Binder design against a Knr4/Smi1-like domain-containing protein

The target is a Knr4/Smi1-like domain-containing protein from Ensifer.

Target sequence: MSKQGVGHHVIVWRRGCKVRLVENPMMSEITQLLDLDRANELSSLQPVSEIVAVRIATRHPSISKQYFEFIRAVGVGSTTRDFYIYEPEPASSVEQHPSFQLYQSASYRALSGPRPEGHPIPADAVAIADSGASWRYCLCPSLGEGVYCLDMAGPTFEPEADDFLSFVANTVCVN

Starting binder sequence: MKGLSIEEIIEVKIEITEENIEEIIKYIKQTEELIEELEDDPASAHKVHQYKKELKNMQAMLEKVKANLKKSKKML

Co-folded model of the target and the binder:
Amino acid sequence: MSKQGVGHHVIVWRRGCKVRLVENPMMSEITQLLDLDRANELSSLQPVSEIVAVRIATRHPSISKQYFEFIRAVGVGSTTRDFYIYEPEPASSVEQHPSFQLYQSASYRALSGPRPEGHPIPADAVAIADSGASWRYCLCPSLGEGVYCLDMAGPTFEPEADDFLSFVANTVCVN
Amino acid sequence: MKGLSIEEIIEVKIEITEENIEEIIKYIKQTEELIEELEDDPASAHKVHQYKKELKNMQAMLEKVKANLKKSKKML
């Protein structure tokens, strides 16, 4: 997929001297991501309203800029393949799930065999996506720009992607 | 070490397995109640999806544990 011929960017390119200034590099990356979404899986997402965006920015001032711009431009909700992207929720809220309590119980550990030692869930971690398995995909501003996989069955909290747009390209969308 | 018979070992295993079944049933019931509470709220759609998949996994686990109990009881 070539960047040539993309909407108002083509108009800017044709003027030459204005082309050297990319107005919003983040929107260029998001546009490229949408072009790579060959199965159109992201088309069912709905952009958050400006009121919701202000609320998120107020509650999470250090949240990933890539994630924030994505939910404003592309959106939240269910993809066409039942992957959910949503507004930030405390990652520690998984501790209230009955399945989390079962996974930590002696009964489950006896049935499942040896498991890695669990990791504490970081205090500033927020869940922003999942597909309904025992995993929650999280941002954690104190750890940088990456996306992390919180596995309730540990629990474990391991790197998933270097940044949010890489996460969407490699984990959310079909490769 | 005490001389626990094979039958006594199996009986202890049966009791532990029955306790595990009761615990799984408790968590299934709690999950069903969460689904019922949230299923008509569109803002909770992803949570309902999460709980429904978690419920399915717990139900599969329950059937596996019940099969193990049946095998243990046949050893007596």
């Amino acid at each position: 997929m070539s960047k040539q011929g993309v909407g108002h960017h083509v108009i800017v390119w044709r003027r030459g001297c204005k082309v050297r200034l990319v107005e919003n590099p983040m929107m260029s990356e998001i546009t490229q991501l949408l072009d790579l979404d060959r199965a159109n899986e992201l088309s069912s997402l709905q952009p958050v309203s400006e009121i919701v965006a202000v609320r998120i920015a107020t509650r999470h001032p250090s949240i990933s800029k890539q994630y924030f711009e994505f939910i404003r431009a592309v959106g939240v909700g269910s993809t066409t393949r039942d992957f959910y992207i949503y507004e930030p929720e405390p990652a520690s809220s998984v501790e209230q799930h009955p399945s989390f309590q079962l996974y930590q119980s002696a009964s489950y550990r006896a049935l499942s065999g040896p498991r890695p030692e669990g990791h504490p869930i970081p205090a500033d971690a927020v869940a922003i996506a999942d597909s309904g398995a025992s995993w929650r995909y999280c941002l954690c501003p104190s750890l940088g720009e990456g996306v992390y996989c919180l596995d309730m069955a540990g629990p474990t909290f391991e790197p998933e992607a270097d940044d949010f747009l890489s996460f969407v390209a490699n984990t959310v969308c079909v490769n | 070490m005490k001389g626990l018979s094979i039958e006594e070992i199996i009986e202890v295993k049966i009791e532990i397995t029955e306790e595990n079944i009761e615990e799984i049933i408790k968590y299934i019931k709690q999950t069903e109640e969460l689904i019922e509470e949230l299923e008509d709220d569109p803002a909770s759609a992803h949570k309902v999806h999460q709980y429904k998949k978690e419920l399915k996994n717990m139900q599969a686990m329950l059937e596996k544990v019940k099969a193990n109990l049946k095998k243990s009881k046949k050893m007596l």

The structures here are computed models, and whether each change strengthens, weakens or keeps binding is likewise a computed judgment, not a measurement.

1. What happens when p.Gln30Ile in the binder's helix 1 joins p.Gln50Leu and p.Glu54His in helix 2? Predicted affinity falls sharply, and the starting design remains the best design so far. There, Gln30 rests on the target's Pro98, Gln50 hydrogen-bonds to Asp130 and touches Arg136, and Glu54 hydrogen-bonds to His97 and Ser99 and forms a salt bridge with Arg136. The variant has no reliably modelled placement, so its new contacts can't be read. Losing the negative charge opposite Arg136 may contribute, but three mutations share the result.

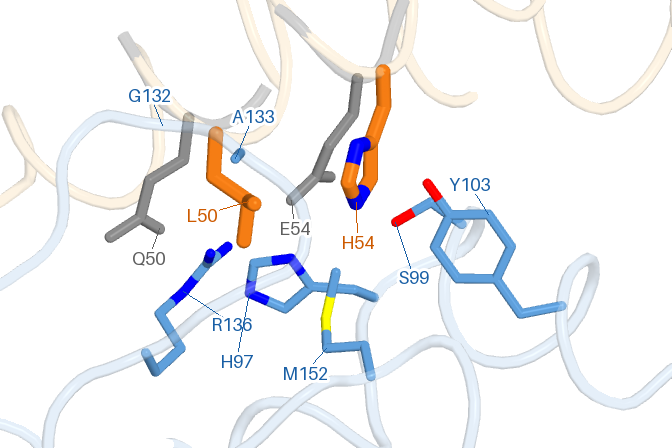
Binder mutations p.Gln50Leu and p.Glu54His laid onto the earlier design's pose, near target residues His97, Ser99 and Arg136; the old side chains are gray, the new ones orange and the target's residues blue. In every panel, a dashed line is a polar contact in that particular model; only those that persist from model to model count as bonds in the text.

2. Can the binder take p.Glu23Ala in helix 1 with p.Tyr51Leu and p.Glu54Asp in helix 2? The predicted effect is strongly negative, so none of the three is kept. In the best design so far, Glu23 hydrogen-bonds to the target's Ser107, Tyr51 lies against His97, and Glu54 engages His97, Ser99 and Arg136. Again the model gives no dependable pose. Asp54 keeps its charge on a shorter side chain, which perhaps reaches these partners less well, though the trial can't separate that from the other changes.

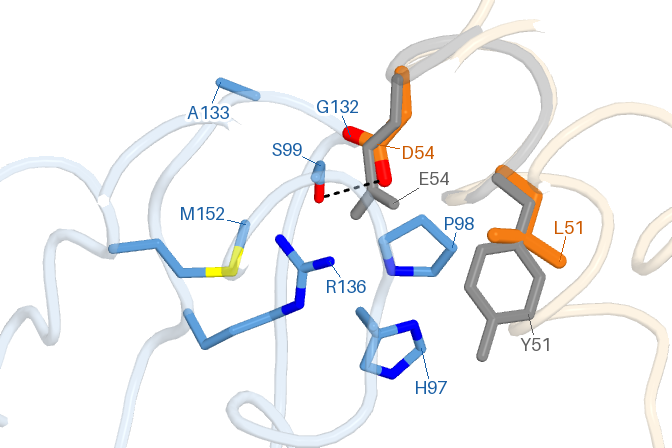
Binder mutations p.Tyr51Leu and p.Glu54Asp near target residues His97, Ser99 and Arg136.

3. What does p.Gln50Leu do in helix 2 when it is the only mutation? Predicted affinity drops by a large margin, and Gln50 stays. Here the fall belongs to one substitution. Gln50 hydrogen-bonds to the target's Asp130 and also packs against Asp130 and Arg136. Leucine is of similar size but can't form side-chain hydrogen bonds, which probably makes it a poor neighbor for two charged residues. No trustworthy pose shows where Leu50 would go.

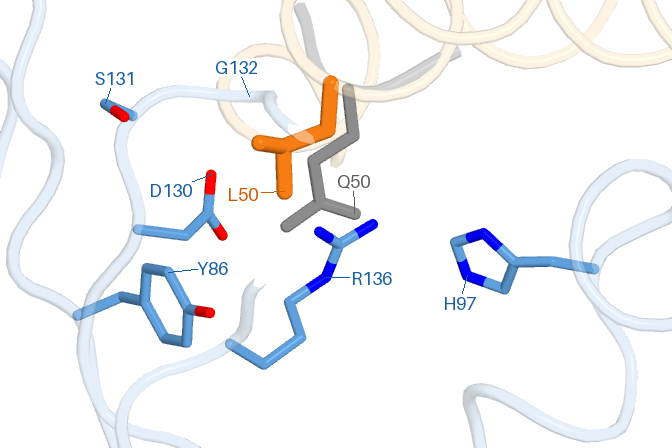
Binder mutation p.Gln50Leu laid onto the earlier design's pose, near target residues Asp130, Ser131 and Arg136.

4. Suppose the changes are p.Glu23Asp in helix 1 and p.Tyr51Asn and p.Glu54Asp in helix 2: does the design tolerate them? Predicted affinity falls, plainly though not drastically, and the best design so far is unchanged. Both acids keep their charge but become shorter, while Tyr51 gives up the aromatic ring that sits against the target's His97. Lost reach and lost ring contact are both plausible causes. With no reliable pose to inspect, neither can be singled out.

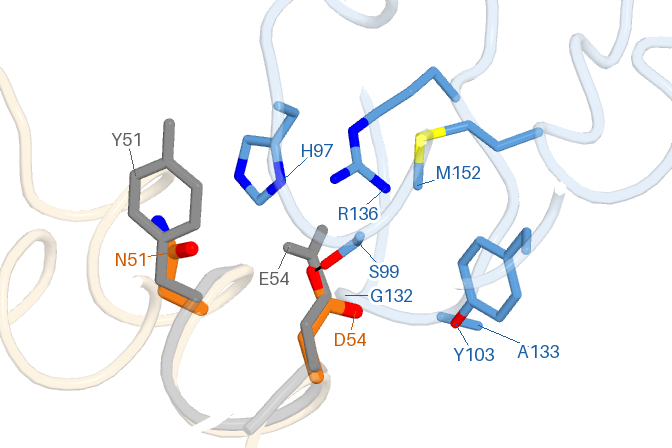
Binder mutations p.Tyr51Asn and p.Glu54Asp near target residues His97, Ser99 and Arg136.

5. How does the binder fare with p.Tyr27Phe in helix 1 and p.Ala45Gly and p.Glu54Arg in helix 2? Predicted affinity falls steeply, and all three mutations are dropped. Tyr27 had covered the target's Pro98, Gln101 and Leu102, Ala45 had only grazed Tyr84, and Glu54 had paired with Arg136. Arg54 would bring a positive charge toward that positive residue, so repulsion is a reasonable suspicion. The interface isn't modelled with confidence, and the other two changes may matter as well.

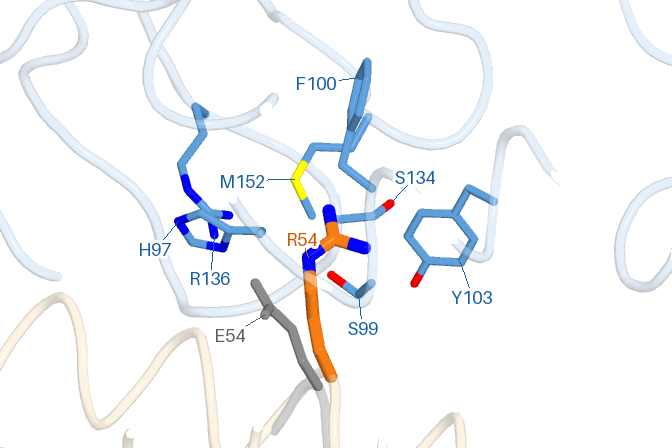
Binder mutation p.Glu54Arg laid onto the earlier design's pose, near target residues His97, Ser99 and Arg136.

6. What if p.Asn20Phe, in helix 1, is made alone? Predicted affinity rises strongly, and Phe20 is carried forward in a new best design so far. Asn20 had hydrogen-bonded to the target's Ser107 and touched it. Phe20 gives up that bond but packs against Leu102, Ser107, Tyr108 and Leu111. A large nonpolar ring likely suits this mostly nonpolar patch better than a small polar side chain. Nearby, the binder's Ile16 now meets Leu111, and Glu23 adds a hydrogen bond to Ser105.

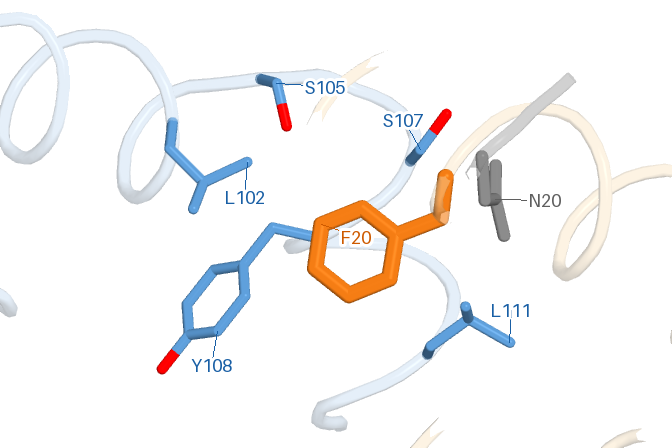
Binder mutation p.Asn20Phe near target residues Leu102, Ser107, Tyr108 and Leu111.

7. With Phe20 in place, can helix 1 accept p.Glu23Tyr while helix 2 takes p.Lys47Asn and p.Tyr51Leu? The predicted effect is strongly negative, and the best design so far keeps its original residues at all three positions. Glu23 had hydrogen bonds to the target's Ser105 and Ser107, Lys47 a marginal contact with Glu89, and Tyr51 a broader one with His97. Tyr23 is bulkier and uncharged, perhaps a poor fit beside two small serines. The model yields no firm pose, so the blame stays shared.

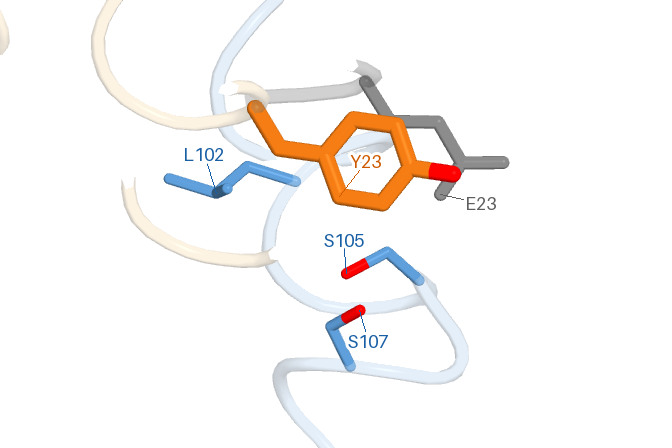
Binder mutation p.Glu23Tyr near target residues Leu102, Ser105 and Ser107.

8. Does p.Ile25Gln in helix 1 matter by itself? Predicted affinity is essentially unchanged, and the mutation isn't adopted here. Neither Ile25 nor Gln25 has a lasting contact with the target. A swap from nonpolar to polar is probably tolerated because this side chain lies away from the interface.

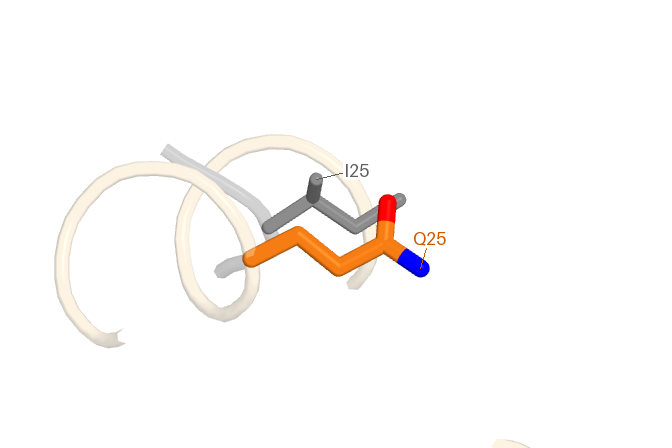
Binder mutation p.Ile25Gln, with no target residue close enough to be drawn.

9. Would a still larger ring help, with p.Thr17Ala and p.Phe20Trp in helix 1 and p.Lys53Tyr in helix 2? Predicted affinity falls, so the best design so far keeps Thr17, Phe20 and Lys53. Trp20 still packs on the target's Ser107, Tyr108 and Leu111 but loses Leu102, while Tyr53 touches Ala133 as well as Gly132. Elsewhere, Glu23 loses its bond to Ser105 and Gln50 one to Tyr86. The bulkier ring may fit the patch less neatly, but the trial doesn't isolate it.

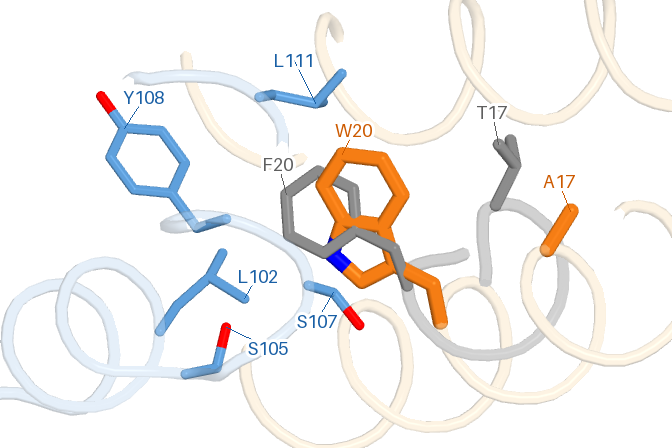
Binder mutations p.Thr17Ala and p.Phe20Trp near target residues Leu102, Ser107, Tyr108 and Leu111.

10. What comes of p.Thr17Ser and p.Ile25Gln in helix 1 together with p.Asn57Glu in helix 2? Predicted affinity rises, and all three mutations enter the best design so far. Ser17 still only brushes the target's Leu111, and Gln25 still makes no steady contact. Glu57 changes more: Asn57 had skimmed Ala133, whereas Glu57 hydrogen-bonds to Tyr103. Its longer, charged side chain may explain some of the gain. Ile25Gln alone made no difference earlier, but Ser17 and Glu57 are not separated.

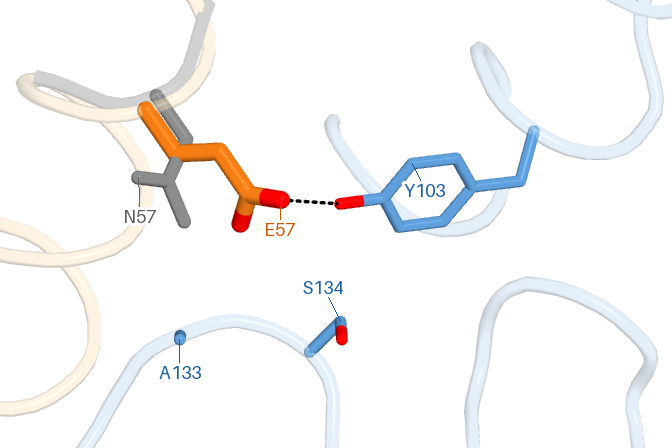
Binder mutation p.Asn57Glu near target residues Tyr103, Ala133 and Ser134.

11. Can three side chains be trimmed at once, by p.Phe20Leu and p.Glu23Asp in helix 1 and p.Glu57Asp in helix 2? Predicted affinity holds about level, and the best design so far stands. Leu20 keeps the target's Ser107, Tyr108 and Leu111 but not Leu102. Asp23 keeps its hydrogen bond to Ser107 and loses the one to Ser105, and Asp57 no longer bonds to Tyr103. Leu20 remains nonpolar, which may preserve much of the packing, although offsetting effects can't be ruled out.

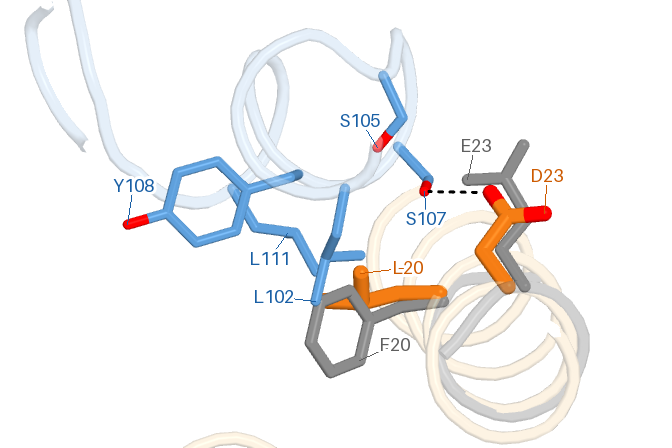
Binder mutations p.Phe20Leu and p.Glu23Asp near target residues Leu102, Ser105, Ser107, Tyr108 and Leu111.

12. What follows from p.Tyr27Phe and p.Gln30Asp in helix 1 with p.Tyr51Asn in helix 2? Predicted affinity falls heavily, and none of these mutations is carried forward. Phe27 still packs on the target's Pro98 and Leu102, trading Gln101 for Ser99. Asn51 replaces its packing on His97 with a hydrogen bond. Asp30, however, no longer makes steady contact with Pro98. A shorter, charged side chain is probably a weaker partner for proline, but this can't be assigned as the sole cause.

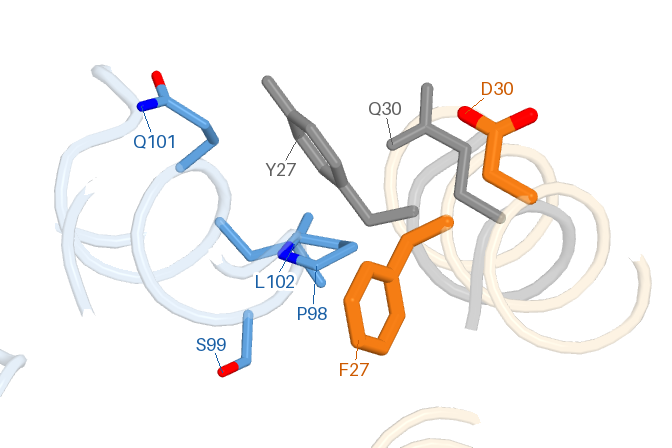
Binder mutations p.Tyr27Phe and p.Gln30Asp near target residues Pro98, Ser99, Gln101 and Leu102.

13. How does the design respond to p.Glu23Asp and p.Tyr27Lys in helix 1 and p.Lys53Gly in helix 2? Predicted affinity rises, and all three mutations join the best design so far. Lys27 still packs on the target's Pro98 and Leu102 and adds a hydrogen bond to Gln101. Its long side chain, nonpolar along its length and charged at the end, may suit both kinds of neighbor. Asp23 keeps only the bond to Ser107. Gly53 gives up a salt bridge with Asp82 and a hydrogen bond to the backbone of Ser131, so the contacts don't all point toward a gain.

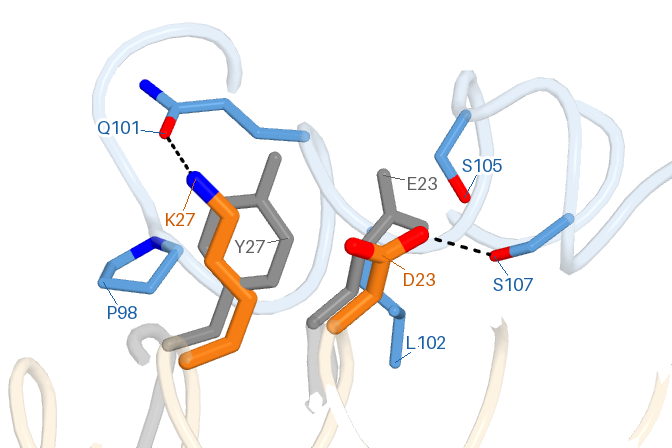
Binder mutations p.Glu23Asp and p.Tyr27Lys near target residues Pro98, Gln101, Leu102, Ser105 and Ser107.

14. Do p.Glu19Gln and p.Glu37Lys in helix 1, with p.Lys71Ala in helix 2, shift the balance? Predicted affinity stays about the same, and the best design so far is retained. Gln19 touches the target's Ser107 more fully than Glu19 did, while positions 37 and 71 make no steady contact before or after. Changes at such distant positions probably have little to act on, despite their altered charge.

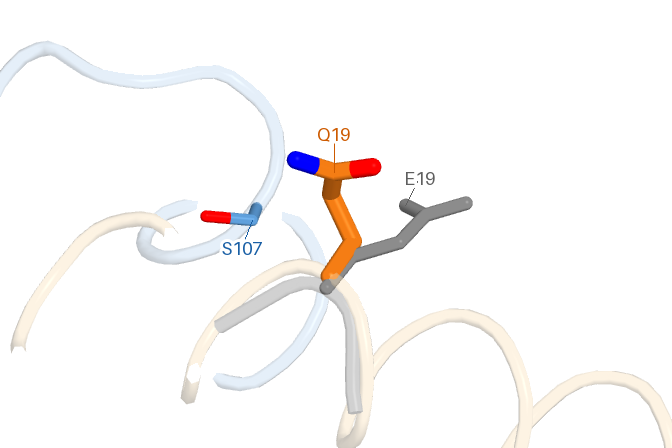
Binder mutation p.Glu19Gln near target residue Ser107.

15. What if p.Phe20Gly in helix 1 is combined with p.His49Ser and p.Gly53Thr in helix 2? Predicted affinity falls, and Phe20, His49 and Gly53 all remain. Gly20 merely grazes the target's Ser107 and Leu111, with Leu102 and Tyr108 no longer covered. Ser49 keeps Tyr84 but loses Ser131. Thr53 actually gains contacts, including a hydrogen bond to the backbone of Gly132. Removing the aromatic side chain at position 20 is a likely contributor, though not an isolated one.

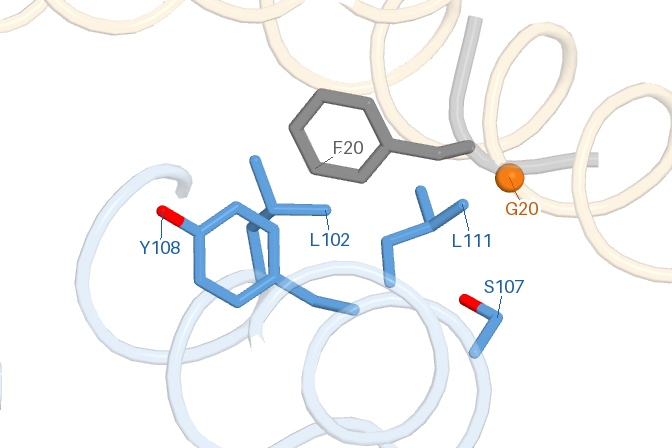
Binder mutation p.Phe20Gly near target residues Leu102, Ser107, Tyr108 and Leu111.

16. Does reversing a charge with p.Glu18Lys in helix 1 change anything? Predicted affinity is maintained, and Glu18 is kept. Neither side chain has a steady target contact, which probably explains the tolerance. Two contacts in helix 2 do disappear, His49 with the target's Ser131 and Glu57 with Ala133, without any clear predicted cost.

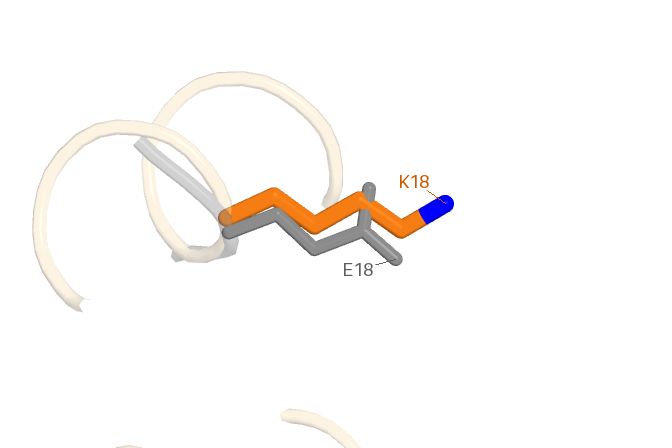
Binder mutation p.Glu18Lys, with no target residue close enough to be drawn.

17. And p.Glu19Gln, now by itself in helix 1? The prediction shows no meaningful change, and the best design so far keeps Glu19. Gln19 again settles more fully against the target's Ser107, while His49 loses Ser131 and Gln50 loses its packing on Asp130. The small local gain and these losses may offset one another; the contacts alone don't settle it.

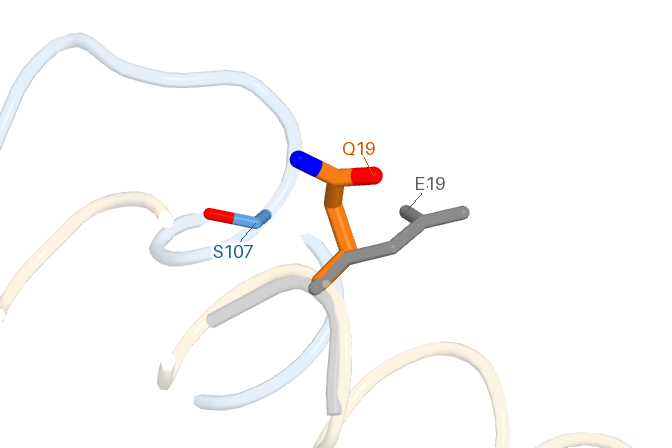
Binder mutation p.Glu19Gln near target residue Ser107.

18. Finally, can p.Lys13Leu in helix 1, with p.Glu63Lys and p.Lys73Gln in helix 2, extend the interface? Predicted affinity stays level, and the mutations are not adopted. Leu13 gains only a glancing contact with the target's Leu111, and positions 63 and 73 remain without steady contacts. A nonpolar side chain can suit leucine, but so slight a touch probably adds little.

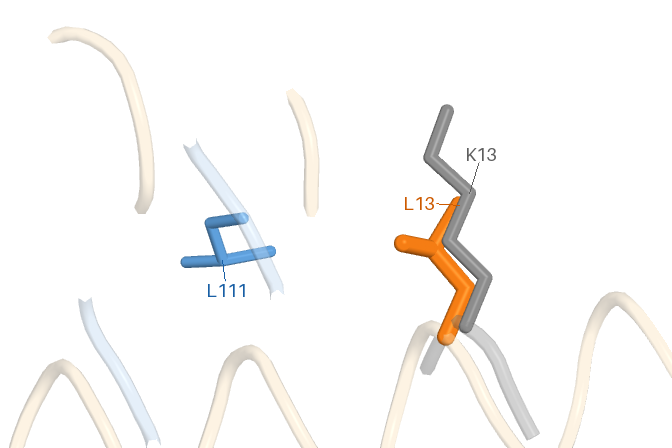
Binder mutation p.Lys13Leu near target residue Leu111.

The overall best is the design from trial 13, carrying p.Thr17Ser, p.Asn20Phe, p.Glu23Asp, p.Ile25Gln, p.Tyr27Lys, p.Lys53Gly and p.Asn57Glu. Its predicted affinity is far above that of the start.

Final binder sequence: MKGLSIEEIIEVKIEISEEFIEDIQKKIKQTEELIEELEDDPASAHKVHQYKGELKEMQAMLEKVKANLKKSKKML

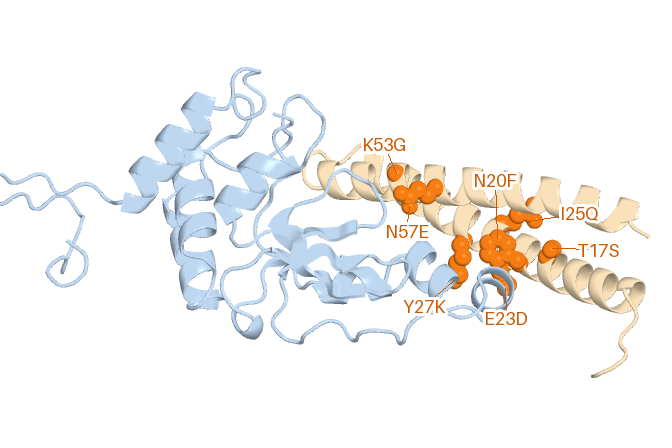
The whole final complex, with the target in pale blue, the binder in pale orange and the side chains that differ from the start as orange spheres.

So what does this target want from a binder? In helix 1, the predictions favor a large nonpolar side chain at position 20, against the target's Leu102, Tyr108 and Leu111. Phe is best supported, Leu appears tolerable, and Trp and Gly occur only in groups that fall. Position 23 seems to accept either acid near Ser107. Position 27 favors Lys in its tested combination, while Gln30 is best left on Pro98.

In helix 2, Gln50 is the clearest residue to keep, because Leu alone brings a large predicted loss beside Asp130 and Arg136. Glu54 also looks important: His, Asp and Arg all appear in falling groups, though never alone. Tyr51 deserves similar caution beside His97. An acid suits position 57, and Gly is acceptable at 53, with credit for both still shared.

The predictions advise against nonpolar replacements at 50 and loss of the acid at 54. They expect little from changes at 18, 19 or 25, each neutral when tested alone.